# Mutating a nanobody against a DUF424 protein

The target is a DUF424 domain-containing protein from Methanosarcinales.

Target sequence: MAGSIMYLKTHTSDGTLLIAICDRELIGQTFSDGLLTLEVSEFFYRGEIASSSDIRDALEHAMVANLVGERSVGHALEGGFIIEENILIIDGIPHAQMATAASLPVNASGATDVIGRD

Starting nanobody, numbered sequentially along the chain: QGQLVESGGGLVQPGGSLRLSCADAGDNFGLYDTAWYRQAPGKERELVARIIMLGIIEYADFVKGRFTISRDNAKSTLYLQMNSLKPEDTAMYYCARIRTVGSLILDTYWGQGTRVTVSA

In silico complex, binder last:
């Protein structure tokens, strides 16, 4: 079904594997609640069309994953790669990031945004 | 409160080159996305290039290989090397420091801008 399709794009930088996953229909769109802006850039998200099994396989090997949309985030949640507390909703669109603790730097304010996995 | 200070703008002929610099008095460029935006008269501000987490670099389509963004974290300085300049590149160029979580933009801190004029 066309509405069930997700994009999966792999980024590799200095040995770190990051995957970007979004619901197909969200590509290129920007969502805002007035304070926060969620950008589903084509550069970052437009990759290969992926099934749910492709998504799960990629998440098993990713050091970092950025996920946008109900289906993309839902697959990560079902698979135990993220928890509900890690899901942020912007203009009705869910977004979550999965990362190991060692793959995200601590910013200057001391906050670390780690979206856990088991 | 670090201040972003852009420099390197000026008047140049078509086909010429300029190198823009953006110095951040703050000491933590490596923890932020950093970008160059531009705004021509009567137009909205638009992305030129950005360096996001993990050093991934995005260029706007109009750049077409003519510009190169780079960052020296030790000097807290962002650069934009602009080659093969065209009159359409005439604009105010802004440096931005962008705090993100994944694809969420939480805050953007802007420099004052540096003017680039490309004319015969």
């Amino acid at each position: 079904m066309a509405g069930s399709i997700m994009y999966l794009k792999t980024h590799t930088s200095d040995g770190t594997l990051l995957i970007a996953i979004c619901d197909r229909e969200l590509i290129g769109q920007t969502f805002s609640d007035g304070l926060l802006t969620l950008e589903v850039s084509e550069f970052f998200y437009r990759g290969e069309i992926a099934s749910s099994s492709d998504i799960r396989d990629a998440l098993e090997h990713a050091m970092v994953a950025n996920l946008v949309g109900e289906r993309s985030v839902g697959h990560a949640l079902e698979g135990g790669f993220i928890i509900e507390e890690n899901i942020l909703i912007i203009d009705g669109i869910p977004h979550a990031q999965m990362a190991t603790a060692a793959s995200l730097p601590v910013n200057a304010s001391g906050a670390t945004d780690v979206i856990g996995r088991d | 409160q670090g201040q972003l200070v852009e420099s390197g703008g000026g008047l140049v002929q078509p086909g010429g080159s300029l190198r823009l610099s953006c110095a951040d008095a703050g000491d933590n460029f490596g923890l932020y996305d950093t970008a160059w935006y531009r705004q021509a008269p009567g137009k909205e501000r638009e992305l030129v290039a950005r360096i996001i987490m993990l050093g991934i670099i995005e260029y706007a389509d109009f750049v077409k290989g003519r510009f190169t963004i780079s960052r020296d974290n030790a000097k807290s300085t962002l650069y934009l090397q602009m080659n093969s300049l065209k009159p359409e590149d005439t604009a105010m160029y802004y440096c931005a420091r962008i705090r993100t979580v994944g694809s969420l933009i939480l805050d953007t801190y802007w420099g004052q801008g540096t003017r680039v004029t490309v004319s015969a």

Every structure and every change in binding described here is computed rather than measured.

## 1. Gly55Tyr

Problem: Gly55, in the binder's CDR2 loop, only grazes target Ser13. Does Gly55Tyr make the nanobody a weaker binder?

Solution: Yes, it is predicted to be weaker, so the starting design stays. The variant has no reliable placement on the target. The loop may depend on glycine's small size or backbone freedom.

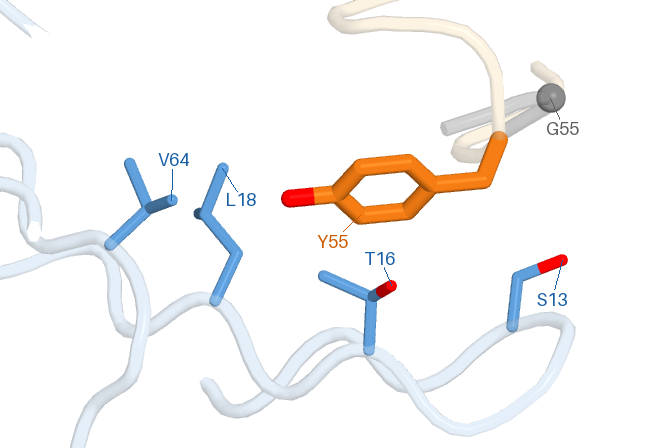
Gly55Tyr, with the old residue in gray, the new one in orange, and target Ser13, Thr16, Leu18 and Val64 in blue. Each close-up shows one of several predicted models, with close polar atoms joined by dashes; the text goes by what most predictions agree on, which may be fewer bonds.

## 2. Ile105Gly

Problem: In the binder's CDR3 loop, Ile105 shares a backbone-to-backbone hydrogen bond with target Thr37. Is Ile105Gly better, worse or equivalent?

Solution: Predicted binding is worse, and Ile105 stays. No dependable pose emerges. Although the bond uses only main-chain atoms, isoleucine probably helps hold the extended shape needed to pair with a target strand.

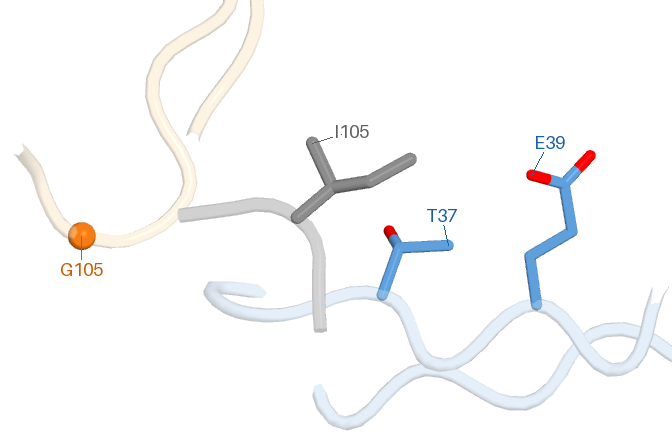
Ile105Gly, overlaid on the earlier design's pose, beside target Thr37 and Glu39.

## 3. Gly102Met

Problem: CDR3's Gly102 lightly touches target Asn66, His95 and Gln97. How would Gly102Met change the interaction?

Solution: It is expected to weaken it, and the mutation is dropped. The variant's position on the target is uncertain. There may be little room for a side chain against these polar strand residues.

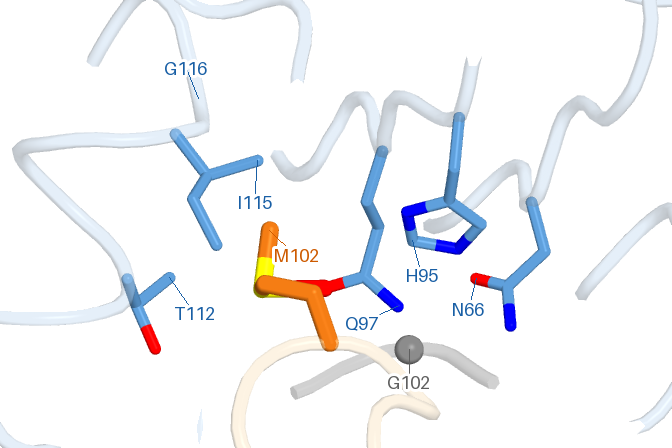
Gly102Met among target residues including Asn66, His95 and Gln97.

## 4. Ser103Gln

Problem: CDR3's Ser103 pairs its backbone with that of target Glu39 and makes another backbone hydrogen bond to His95. It also rests against target Tyr45 and hydrogen-bonds to it. Does Ser103Gln weaken binding?

Solution: Yes, computed binding is weaker, so serine remains. No convincing complex is found. Glutamine can form hydrogen bonds too, but is probably too long to reproduce serine's geometry.

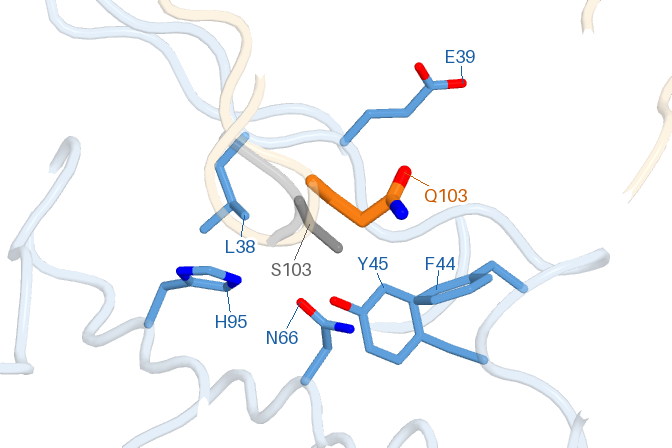
Ser103Gln with target residues including Glu39, Tyr45 and His95.

## 5. Val101Leu

Problem: CDR3's Val101 makes only glancing contact with target His95. Does Val101Leu give a better, worse or equivalent binder?

Solution: A better binder is predicted, and it becomes the best design so far. The pose shifts, and Leu101 brushes target Leu88, His95 and Gln97. Leucine's longer reach toward hydrophobic Leu88 may help, though such light contacts hardly explain the gain alone.

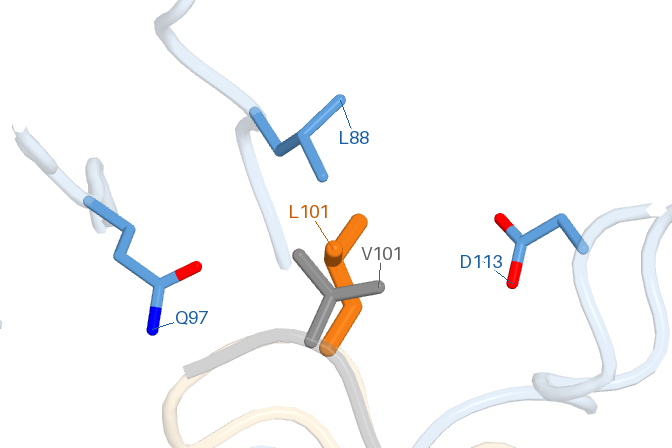
Val101Leu near target Leu88, Gln97 and Asp113.

## 6. Ile57Trp+Thr100Met

Problem: CDR2's Ile57 skims target Phe43, and CDR3's Thr100 skims target Ile115. What would Ile57Trp+Thr100Met do to the interaction?

Solution: It would greatly weaken it, according to the prediction, so neither mutation is kept. The variant lacks a trustworthy pose. Added bulk could disturb either loop, but the two effects cannot be separated here.

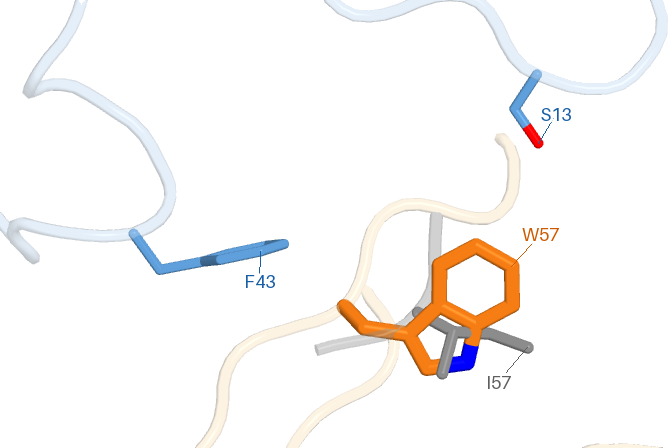
Ile57Trp with target Ser13 and Phe43.

## 7. Ile105Leu

Problem: In the best design so far, binder Ile105 keeps its backbone bond to target Thr37 and also lies against target Glu39. Is the nanobody a weaker binder with Ile105Leu?

Solution: Yes, far weaker in the prediction, and isoleucine stays. The binding arrangement is unresolved. Leucine is the same size but, like glycine, lacks a branch at the beta carbon. Such branching favors strand conformations, which may explain both losses.

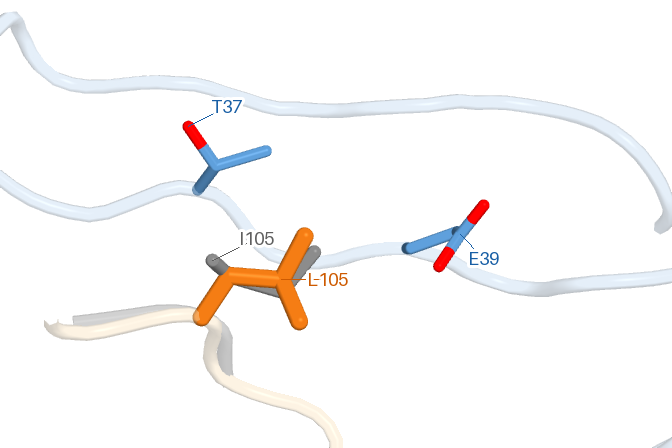
Ile105Leu next to target Thr37 and Glu39.

## 8. Thr100Ile

Problem: Binder Thr100 has just a marginal contact with target Ile115. Is Thr100Ile better, worse or about the same?

Solution: Modelled binding is far worse, so threonine is retained. No reliable pose results, and the faint original contact does not explain why. Perhaps threonine's hydroxyl supports the shape of CDR3.

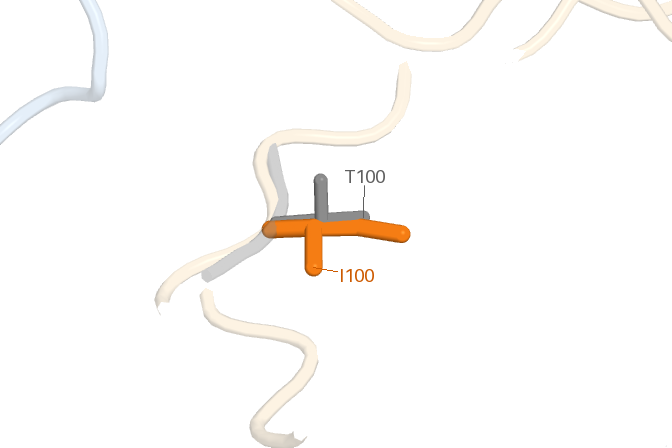
Thr100Ile, overlaid on the earlier design's pose, with no target residue close enough to draw.

## 9. Ile52Thr+Leu106Asn

Problem: CDR2's Ile52 sits against Phe44 in a target helix, while CDR3's Leu106 meets Leu36 in a target loop. How would Ile52Thr+Leu106Asn affect the interaction?

Solution: It is predicted to weaken it sharply, and the pair is discarded. The variant cannot be placed with confidence. Both mutations put polar groups where hydrophobic side chains met, a plausible cost, though either could account for the loss.

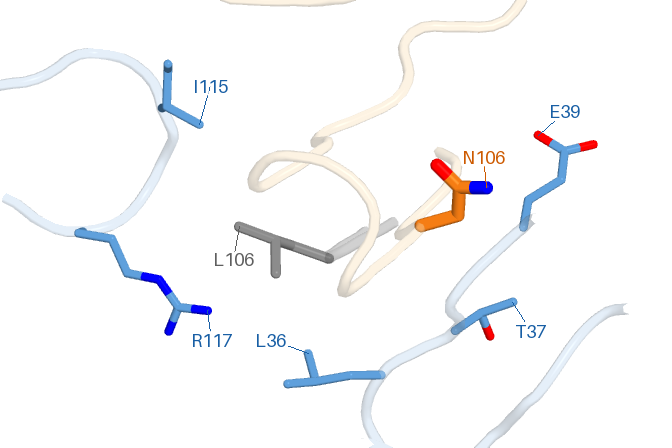
Leu106Asn, overlaid on the earlier design's pose, with target residues including Leu36, Thr37 and Ile115.

## 10. Gly55Gln

Problem: Binder Gly55 still just reaches target Ser13. Does Gly55Gln make binding weaker?

Solution: Yes, weaker binding is expected, and glycine stays. The pose is again uncertain. With both an aromatic and a flexible polar replacement losing ground, this part of CDR2 likely prefers having no side chain.

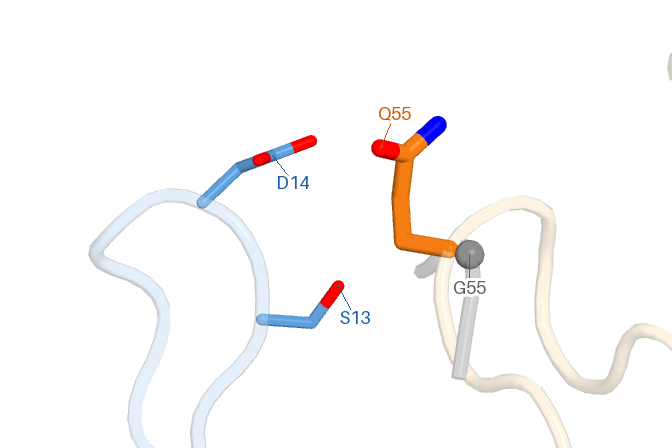
Gly55Gln, overlaid on the earlier design's pose, near target Ser13 and Asp14.

## 11. Glu58Gln

Problem: CDR2's Glu58 leans on Phe43 in the target helix. How does Glu58Gln rate: better, worse or equivalent?

Solution: It rates far worse in predicted binding and is set aside. No credible pose is found. Glutamine keeps nearly the same shape, which suggests the negative charge matters, although contact with Phe43 does not reveal why.

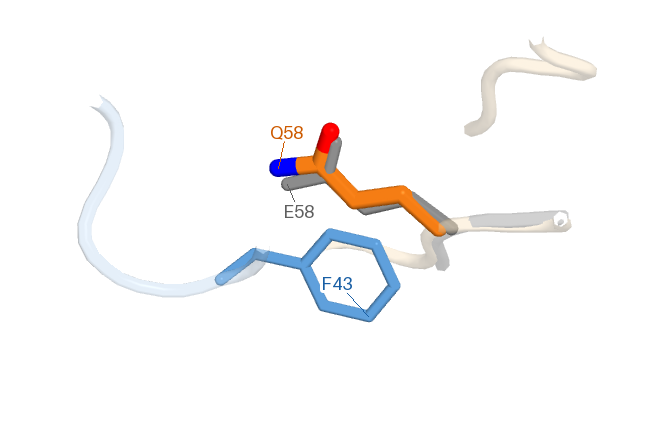
Glu58Gln beside target Phe43.

## 12. Glu58Ile

Problem: Binder Glu58's packing partner, target Phe43, is aromatic. How would the hydrophobic swap Glu58Ile alter the interaction?

Solution: The computed interaction is much weaker, so glutamate remains. There is no well-defined complex to inspect. Isoleucine and glutamine both remove the carboxylate, which might be needed to organize the binder's own surface.

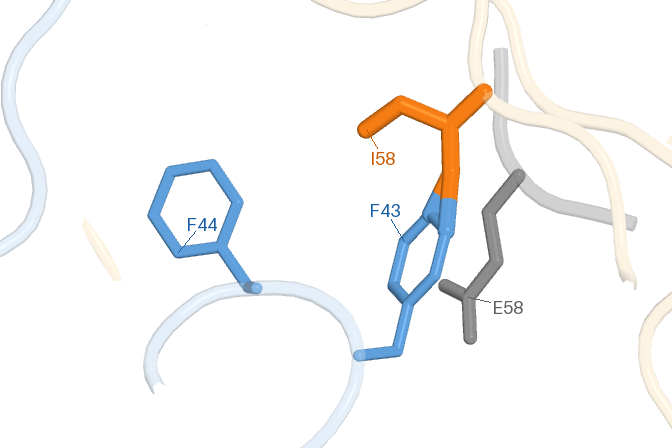
Glu58Ile with target Phe43 and Phe44.

## 13. Arg50Tyr

Problem: CDR2's Arg50 forms a salt bridge with target Glu39. Would Arg50Tyr leave a weaker binder?

Solution: Yes, a far weaker one by prediction, and arginine is kept. The variant finds no dependable placement. Tyrosine has no positive charge to offer Glu39, so losing the salt bridge is the likely cause.

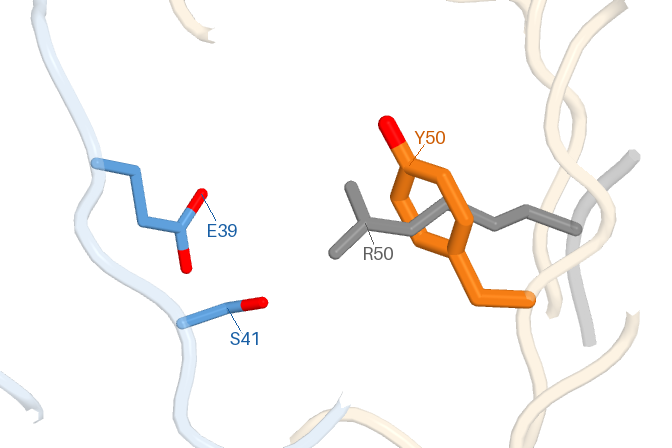
Arg50Tyr near target Glu39 and Ser41.

## 14. Ser103Gly

Problem: Binder Ser103 engages target Glu39 and His95 through its backbone, and target Tyr45 through packing and a hydrogen bond. Is Ser103Gly an improvement, a setback or neutral?

Solution: It is a large predicted setback, so serine stays. No clear pose emerges. Glycine removes the hydroxyl, while glutamine probably overreaches, suggesting that this site needs a side chain both small and polar.

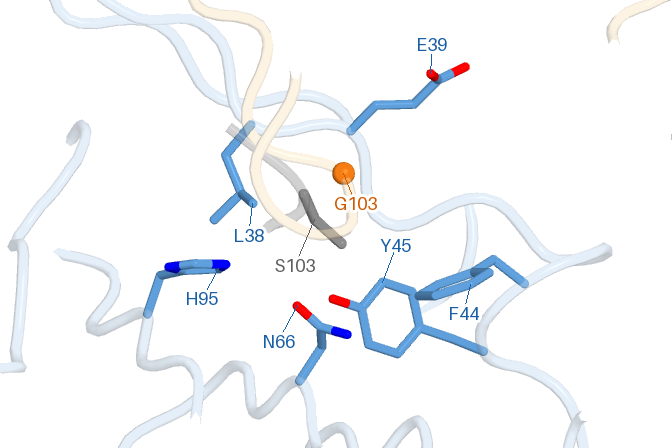
Ser103Gly among target residues including Glu39, Tyr45 and His95.

## 15. Met53Gln

Problem: CDR2's Met53 rests on Leu18 in a target strand. What effect would Met53Gln have on the interaction?

Solution: It is predicted to strengthen it, and Met53Gln joins Val101Leu in the best design so far. The pose adjusts, with Gln53 contacting both Leu18 and Phe44 of the target. Glutamine has roughly methionine's reach, so it may preserve packing while its polar tip better suits the surroundings.

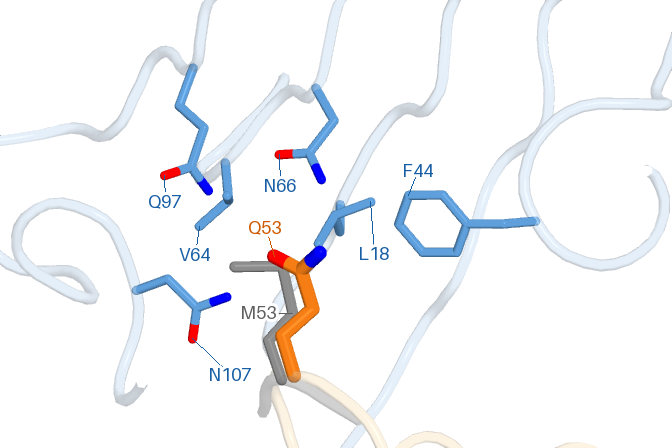
Met53Gln with target residues including Leu18, Phe44 and Asn66.

## 16. Ile56Glu

Problem: CDR2's Ile56 nestles against target His11 and Phe43. Does Ile56Glu weaken the nanobody's hold?

Solution: Yes, modelled binding is weaker, and isoleucine remains. Glu56 touches both partners and adds a hydrogen bond to His11. However, the pose shifts, so binder Ile52 loses its packing with target Phe44, and binder Gln53 with target Leu18. Those losses probably outweigh the new bond.

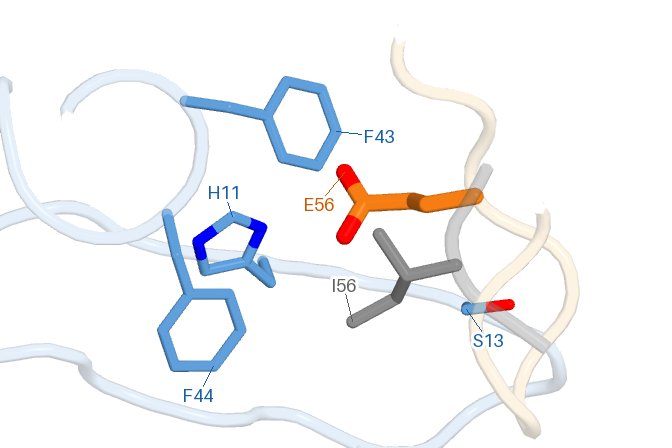
Ile56Glu beside target His11, Ser13, Phe43 and Phe44.

## 17. Gly102Thr

Problem: In the best design so far, the backbone of Gly102 hydrogen-bonds to target Gln97. Does Gly102Thr bind better, worse or equally well?

Solution: It is expected to bind far worse, so glycine is retained. Its placement is unreliable. Threonine is smaller than methionine yet also loses, hinting at very tight space or a backbone conformation that favors glycine.

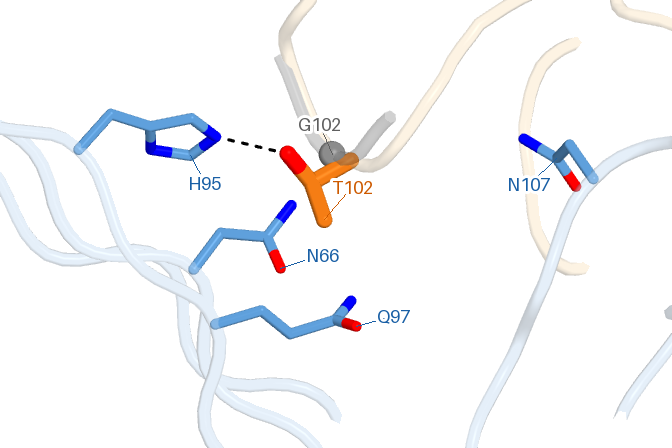
Gly102Thr with target Asn66, His95, Gln97 and Asn107.

## 18. Gly30Asp+Leu104Val

Problem: CDR1's Gly30 has no consistent contact with the target, while CDR3's Leu104 presses against target Leu38 and Ile90. How would Gly30Asp+Leu104Val change the interaction?

Solution: It is computed to strengthen it, and both mutations are kept. Asp30 likewise makes no lasting contact. Val104 meets target Leu36 and His95 as well as Leu38 and Ile90, and binder Leu101 now settles against target Leu88. The shorter valine may seat CDR3 more snugly, but neither mutation is tested alone, so the credit stays with the pair.

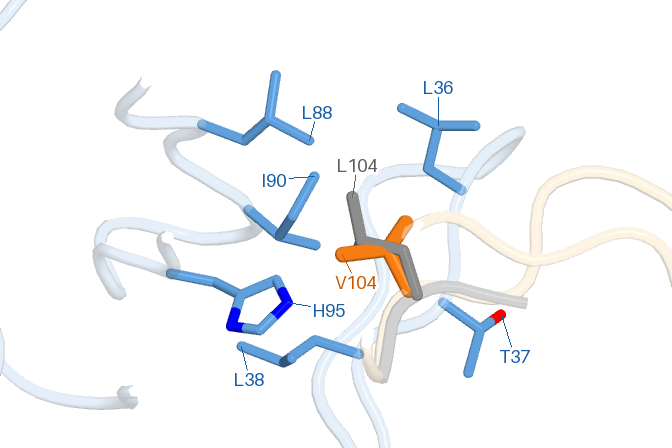
Leu104Val among target residues including Leu36, Leu38, Ile90 and His95.

## What this target wants from a binder

The best design overall carries Gly30Asp+Met53Gln+Val101Leu+Leu104Val. It is predicted to bind far better than the start, and its interface is modelled with confidence.

Final sequence: QGQLVESGGGLVQPGGSLRLSCADAGDNFDLYDTAWYRQAPGKERELVARIIQLGIIEYADFVKGRFTISRDNAKSTLYLQMNSLKPEDTAMYYCARIRTLGSVILDTYWGQGTRVTVSA

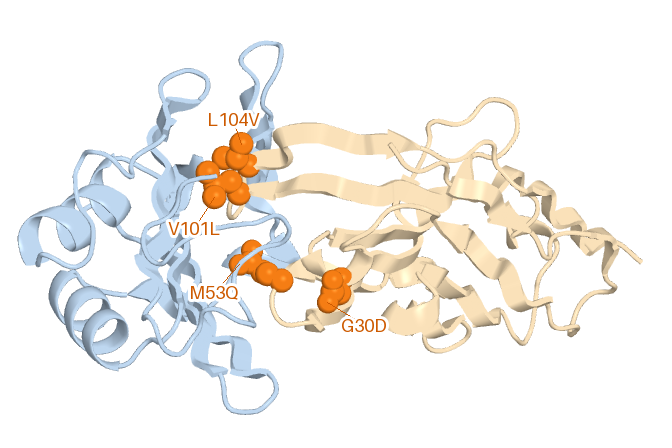
The whole final complex, with the target in pale blue, the binder in pale orange and the side chains that differ from the start as orange spheres.

The predictions favor a CDR3 that pairs with the target strand at Thr37 and Glu39, using small, polar Ser103 and beta-branched Ile105. Beside them, binder positions 101 and 104 suit aliphatic side chains: Leu101 covers target Leu88, and Val104 sits among target Leu36, Leu38, Ile90 and His95.

In CDR2, they favor hydrophobic Ile52 against target Phe44, Ile56 against target His11 and Phe43, and glutamate at 58 beside Phe43. Glutamine fares better than methionine at 53. Binder Leu54 contacts target Thr16 and Leu18 and makes a backbone hydrogen bond to Ser13. Positive charges meet the target's acids, with binder Arg50 bridging to Glu39 and, in the final complex, binder Arg99 to Asp118.

The predictions disfavor adding side chains at binder Gly55 or Gly102, removing the charge at 50 or 58, resizing Ser103, and making Thr100 hydrophobic. They also argue against trading established packing for an extra hydrogen bond, or assuming that a swap as mild as Ile105Leu is harmless.